The target is the C-terminal domain of a bacterial protein related to transcriptional coactivator p15 (PC4). Its binding site spans a β-sheet face, an adjoining helix and the tail beyond it, mixing hydrophobic side chains with charged and polar ones.

Target sequence: MAETVEELTISYEEDGVVVTDELDKVILSKGAWATVLYKYRSWDKAKNGYGPVAFTIRRYRKQNGEYKQQSKFTISSEDQARKIIGALEGWIGKN

The starting design is a 65-residue, three-helix minibinder: MSDEEILEVFLKIVRKARKNGLSDEELEAEARREFGKVAKDEEEAEDFTQIFLDIVRALKELLNS

Modelled complex:
């Protein structure tokens, strides 16, 4: 279990295959609660290859010196990510 | 909540904020209201509200820095 936000990862390997391939990581907040955004791809056994790039946001709580995952939200494609960005850009520039 | 449901709520909140010019306080209240309607309990509602607010804050810092 990770004791710092910097140690947190979604990278996972099984039987010599990187099942979850963490491509990038952005710490959105850290402290007693941490929120981390990950860019990743998942091994698709049926295709014998990786699926499309996706993004997942994980929220963790530090308990007994270790971060434990409380919740997640996954954005399944770059197109969905762009919709979120576009909506926020239109709003954040006002007021 | 499924990821698709979370995304729909996320976008609903942002569109309302954009249309009505919500302040940061109004945005937080709206997020709590909307996630409170669909979350299974208060813990889930709080978790997704905080994820939403963290994303908004991160983008504000990026765009205004």
């Amino acid at each position: 279990m990770a004791e710092t936000v910097e140690e947190l990862t979604i990278s996972y390997e099984e039987d010599g295959v990187v099942v979850t391939d963490e491509l990038d990581k952005v710490i959105l907040s850290k402290g007693a609660w941490a929120t981390v955004l990950y860019k990743y791809r998942s091994w698709d056994k049926a295709k014998n290859g990786y699926g499309p790039v996706a993004f997942t946001i994980r929220r963790y709580r530090k308990q007994n010196g270790e971060y434990k995952q409380q919740s997640k939200f996954t954005i399944s494609s770059e197109d969905q990510a762009r919709k979120i960005i576009g909506a926020l850009e239109g709003w954040i520039g006002k007021n | 909540m499924s990821d698709e449901e979370i995304l729909e709520v996320f976008l609903k909140i942002v569109r309302k904020a954009r249309k009505n010019g919500l302040s940061d306080e109004e945005l937080e209240a709206e997020a709590r209201r909307e996630f409170g309607k669909v979350a299974k309990d208060e813990e889930e509602a709080e978790d997704f509200t905080q994820i939403f607010l963290d994303i908004v804050r991160a983008l504000k810092e990026l765009l205004n820095s």

All structures and binding effects here come from computation, and none is measured. Each step alters the binder and is compared with the baseline, the best design so far.

Step 1, p.Ile55Thr in helix 3, is disfavored by the calculation. The binder's isoleucine rests against target Ile57, whereas the smaller, more polar threonine only grazes Ile57 and Leu28. Binder Asp3 also loses its hydrogen bond to the backbone of target Thr74. Looser packing may contribute, and the starting design remains the baseline.

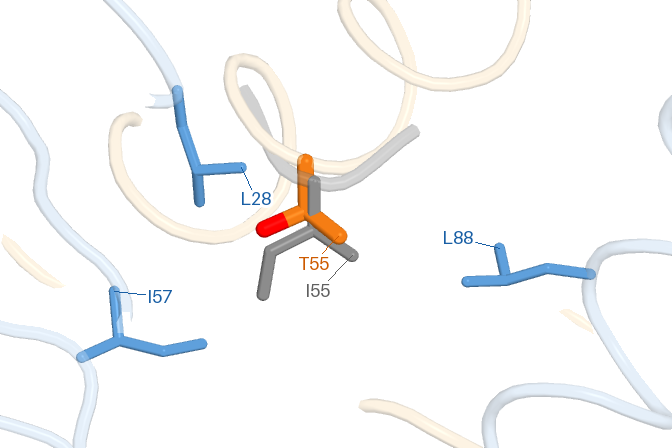
Binder p.Ile55Thr near target Leu28, Ile57 and Leu88, with the old side chain gray, the new one orange and target residues blue. The close-ups each come from a single predicted structure, whose polar contacts are dashed; the text goes by what most predictions agree on, which may be fewer bonds.

Step 2, p.Phe10Ile + p.Asp47Lys, is expected to hurt greatly and is dropped. In the baseline, Phe10 of helix 1 covers target Ile84 and Leu88, while Asp47 of helix 3 forms a salt bridge with target Arg59. The variant cannot be placed reliably. A smaller hydrophobic group and a positive charge beside arginine are both plausible causes, but their effects cannot be separated.

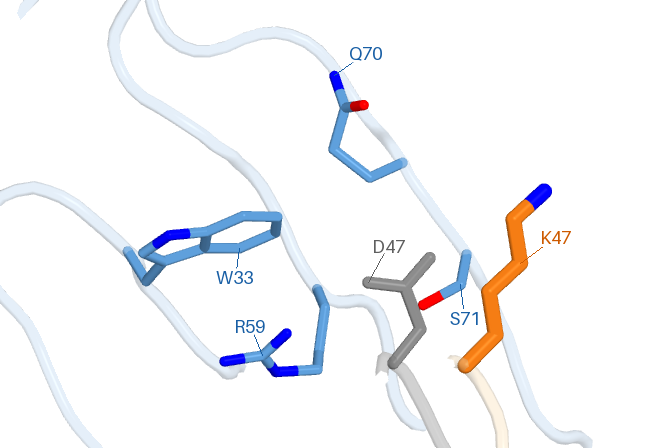
Binder p.Asp47Lys with target Trp33, Arg59, Gln70 and Ser71.

Step 3, p.Leu22Phe in the loop after helix 1, is strongly favored and becomes the baseline. Leucine only brushes target Trp91 and Asn95. With phenylalanine, position 22 makes a backbone hydrogen bond to Trp91, while binder Ala17 loses its own. This exchange hardly explains so large a gain; the ring might help by settling the loop.

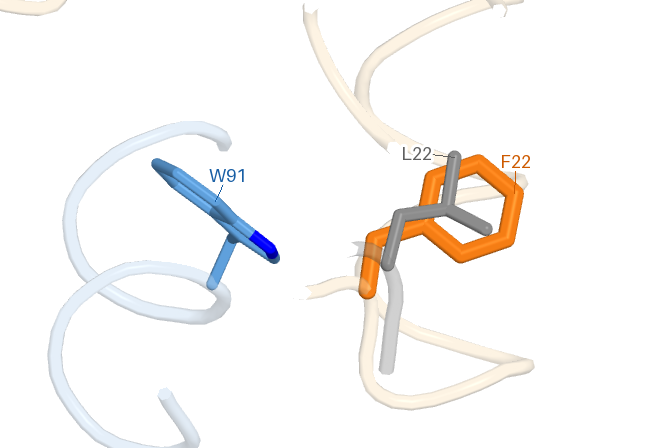
Binder p.Leu22Phe beside target Trp91.

Step 4, p.Asp47Trp, is heavily disfavored, so aspartate stays. In this baseline it pairs with target Arg59, hydrogen-bonds to Gln70 and lies against Ser71. With tryptophan, no dependable binding arrangement emerges. The large, rigid ring may be too bulky for this part of the sheet.

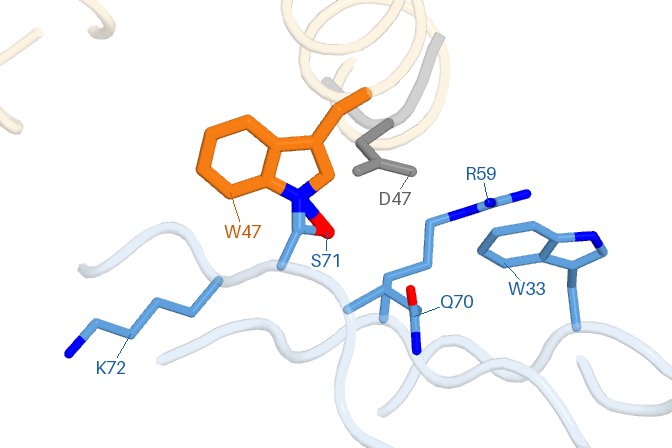
Binder p.Asp47Trp among target Trp33, Arg59, Gln70, Ser71 and Lys72.

Step 5, p.Asp47Leu + p.Phe48His in helix 3, is expected to help, and both changes are kept. Leucine gives up the aspartate's polar bonds but fits against target Trp33, Arg59, Gln70 and Ser71. Histidine, like the phenylalanine before it, only skims target Ser71 and Lys72.

Elsewhere, binder Asp54 takes up a salt bridge with target Arg59, binder Asp3 gains one with target Lys72, and binder Ile51 reaches that same lysine. Binder Glu43 loses a hydrogen bond to target Gln70. Position 47 evidently need not be acidic, perhaps because Asp54 can serve the arginine, though neither change can be credited alone.

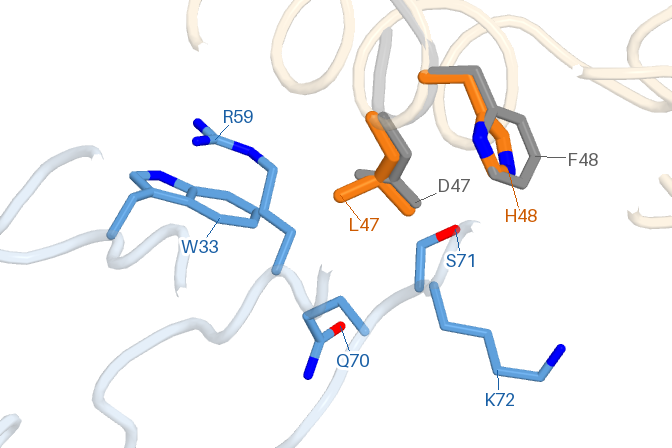
Binder p.Asp47Leu + p.Phe48His with target Trp33, Arg59, Gln70, Ser71 and Lys72.

Step 6, p.Asp3Arg + p.Leu63Ser, is expected to hurt badly and is discarded. Asp3, early in helix 1, binds target Lys72 and the Thr74 backbone; Leu63, late in helix 3, leans on target Glu89 and Ile92. The variant's position on the target is uncertain. Arginine could repel the lysine and serine could weaken hydrophobic packing, so either may be responsible.

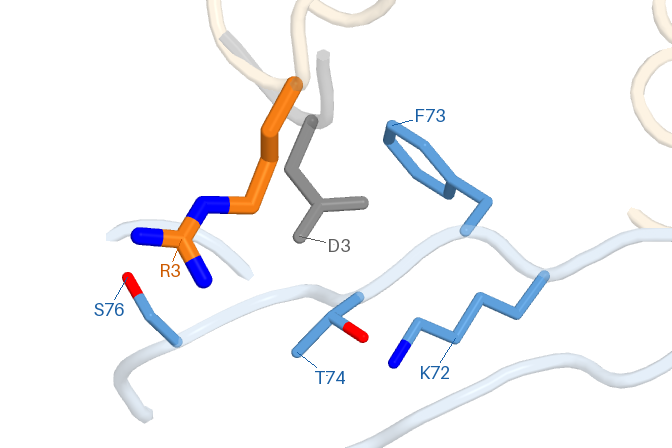
Binder p.Asp3Arg near target Lys72, Phe73, Thr74 and Ser76.

The calculation favors step 7, p.Leu59Tyr in helix 3, which is carried forward. Tyrosine preserves leucine's contacts with target Leu88 and Ile92, extends to Glu89 and hydrogen-bonds to the Gly93 backbone. A ring with a polar tip seems suited to a helix end, where hydrophobic side chains meet exposed backbone.

The surrounding interface shifts too. Binder Val14 reaches target Trp91, binder Ile55 reaches target Phe73, and binder Arg18 bonds to the target's Gly90 backbone. Binder Phe10 leaves target Phe73 and Leu88, and binder Phe22 loses its bond to Trp91.

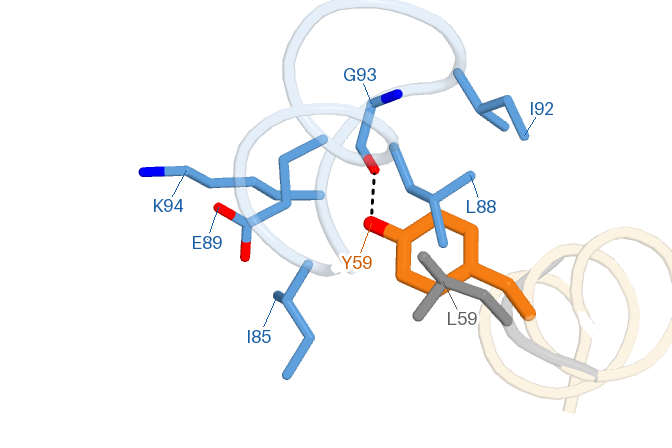
Binder p.Leu59Tyr with target Ile85, Leu88, Glu89, Ile92, Gly93 and Lys94.

Step 8, p.Ile55Thr on this new baseline, is computed to be about neutral and is not adopted. Isoleucine's packing with target Ile57 and Phe73 gives way to faint contact with Leu28 and Ile57, and binder Leu63 slips off target Gly93. The same change was disfavored in step 1, so its cost appears to depend on the rest of the interface.

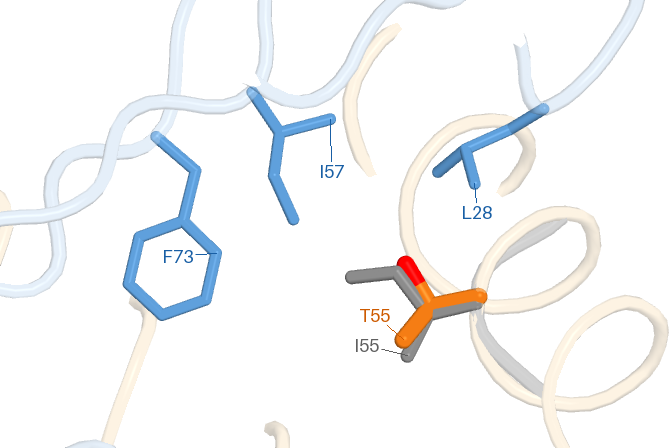
Binder p.Ile55Thr near target Leu28, Ile57 and Phe73.

Step 9, p.Ile51Ala in helix 3, is strongly disfavored and is set aside. Isoleucine spans target Ile57, Arg59, Lys72 and Phe73, while alanine reaches only Arg59. Binder Leu11 gains contact with target Ile84, but the binder loses Asp3's salt bridge, Ile55's contact with Phe73 and a hydrogen bond from His48 to target Ser71. This suggests that Ile51 seats its neighbors as well as filling space.

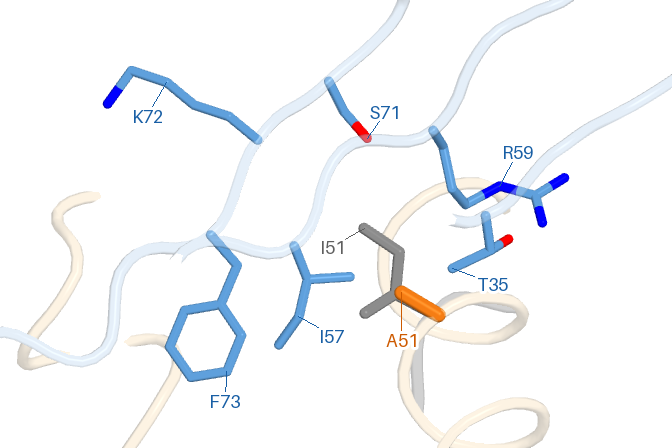
Binder p.Ile51Ala over target Thr35, Ile57, Arg59, Ser71, Lys72 and Phe73.

Step 10, p.Val56Ile in helix 3, makes little predicted difference, and valine stays. Both side chains lie against target Trp91, although the variant loses binder Ile55's contact with target Phe73. The extra carbon apparently finds nothing useful to add.

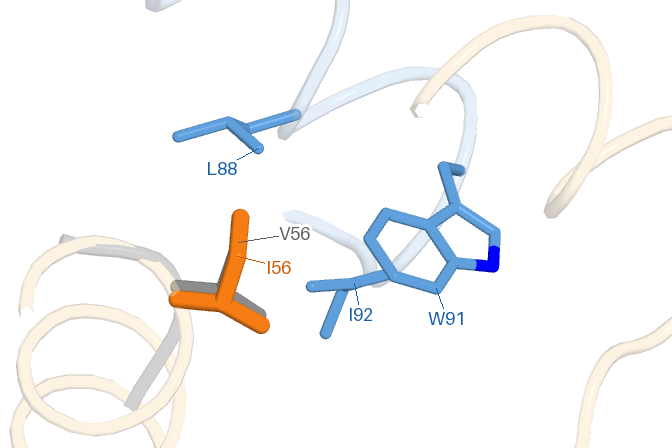
Binder p.Val56Ile beside target Leu88, Trp91 and Ile92.

Step 11, p.Ile51Pro, is expected to hurt severely, leaving the baseline in place. Where isoleucine bridged the target's strands, the proline variant yields no trustworthy complex. Proline has less reach and lacks the backbone NH that a helix needs, so it probably compromises both packing and helix 3 itself.

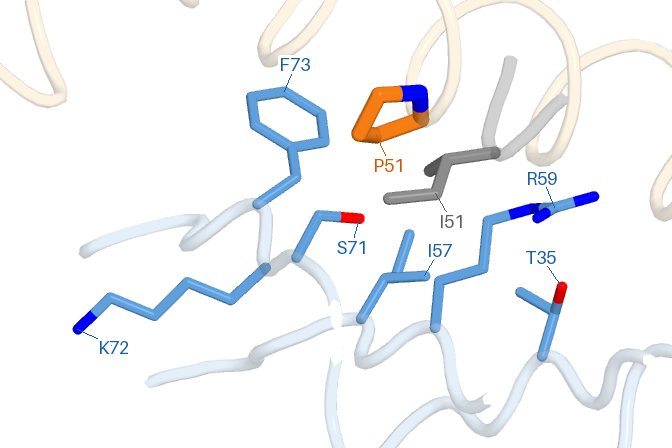
Binder p.Ile51Pro over target Thr35, Ile57, Arg59, Ser71, Lys72 and Phe73.

Step 12, p.Ile51Ser + p.Ala58Leu in helix 3, is sharply disfavored, and neither change is kept. Serine retains only target Phe73 from isoleucine's contacts, while leucine firms up alanine's slight touch on target Leu28. Binder Asp3 loses its bonds to target Lys72 and Thr74, and binder Leu7 leaves Phe73. Given steps 9 and 11, losing Ile51 is the likelier cause, though Leu58 is untested alone.

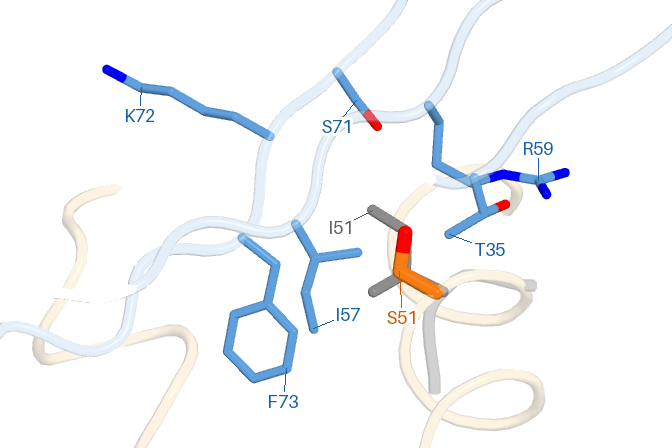
Binder p.Ile51Ser over target Thr35, Ile57, Arg59, Ser71, Lys72 and Phe73.

Step 13, p.Leu63Val, comes out roughly even in the calculation and is not retained. Like leucine, valine meets target Ile92, Gly93, Lys94 and Asn95, and it adds a backbone hydrogen bond to Asn95. The target's tail may be flexible enough to accommodate either shape.

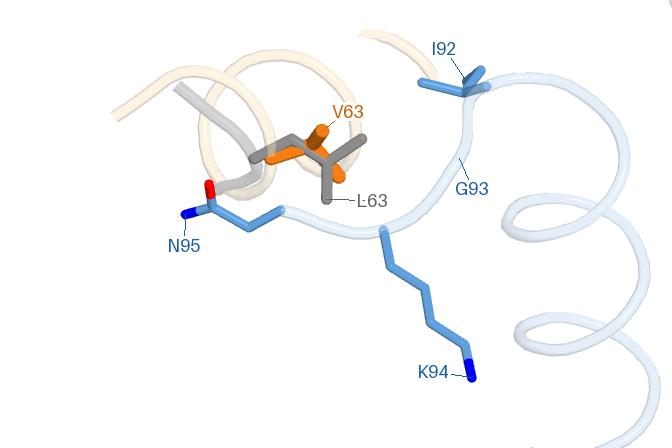
Binder p.Leu63Val against target Ile92, Gly93, Lys94 and Asn95.

Step 14, p.Lys60Ile + p.Leu63Ile in helix 3, is expected neither to help nor to hurt, so the baseline stands. Ile60 touches target Ile92 as lysine did, and Ile63 keeps only Lys94 and Asn95 of leucine's partners. Binder Arg57 loses its hydrogen bond to the target's Leu28 backbone. This end of the helix seems tolerant, unless the two effects cancel.

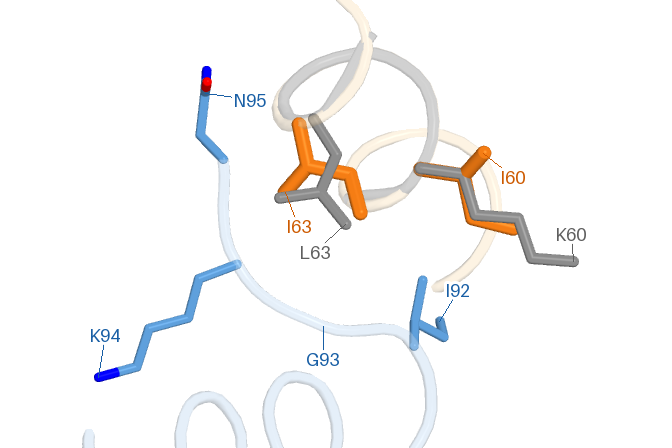
Binder p.Lys60Ile + p.Leu63Ile near target Ile92, Gly93, Lys94 and Asn95.

Step 15, p.Arg57His in helix 3, leaves predicted binding much the same and is not taken up. The binder's long arginine reaches the backbone of target Leu28, whereas histidine makes no lasting contact. That bond probably contributes little, as is common where water competes for polar groups.

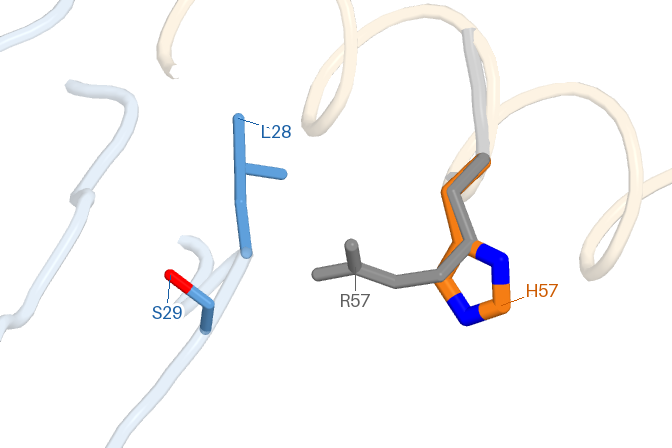
Binder p.Arg57His near target Leu28 and Ser29.

Step 16, p.Leu62Gln near the end of helix 3, is also computed to be neutral, and leucine stays. Both residues hydrogen-bond to target Asn95 through their backbone, which likely explains why the side chain matters little.

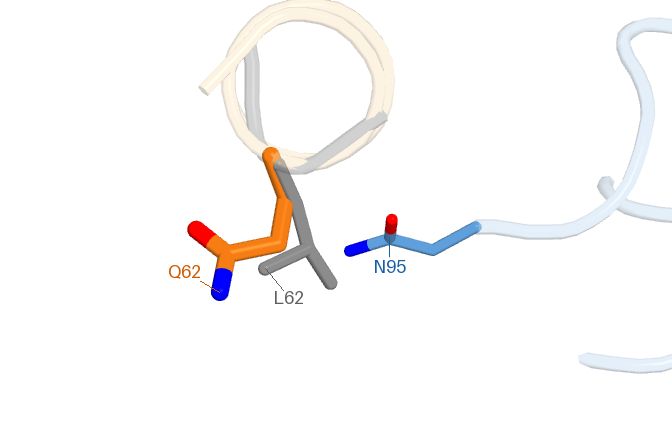
Binder p.Leu62Gln beside target Asn95.

The best design is the baseline from step 7, carrying p.Leu22Phe + p.Asp47Leu + p.Phe48His + p.Leu59Tyr. The calculation favors it greatly over the start and models its interface with confidence.

Final sequence: MSDEEILEVFLKIVRKARKNGFSDEELEAEARREFGKVAKDEEEAELHTQIFLDIVRAYKELLNS

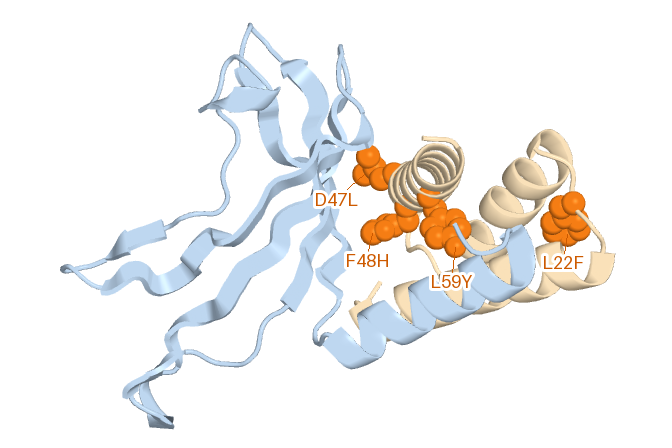
The final complex, with the target pale blue, the binder pale orange and side chains that differ from the start as orange spheres.

For this target, the predictions favor hydrophobic coverage of both sheet and helix, bordered by matching charges. On the sheet, binder position 51 is the clearest anchor, with isoleucine spanning target Ile57, Arg59, Lys72 and Phe73. Leucine at binder position 47 is favored together with His48, and the binder's acidic Asp3 and Asp54 pair with target Lys72 and Arg59.

Along the target's helix, the predictions favor tyrosine at binder position 59, with phenylalanine at 22 in the nearby loop. Binder Leu7, Phe10 and Val14 supply further hydrophobic contact, though their individual importance is untested. Binder positions 56, 57, 60, 62 and 63 tolerate some substitution, and 55 does so depending on context.

The predictions argue against small residues or proline at binder position 51 and tryptophan at 47. They also caution against a positive charge at 3 or 47, although each was tested only alongside another change.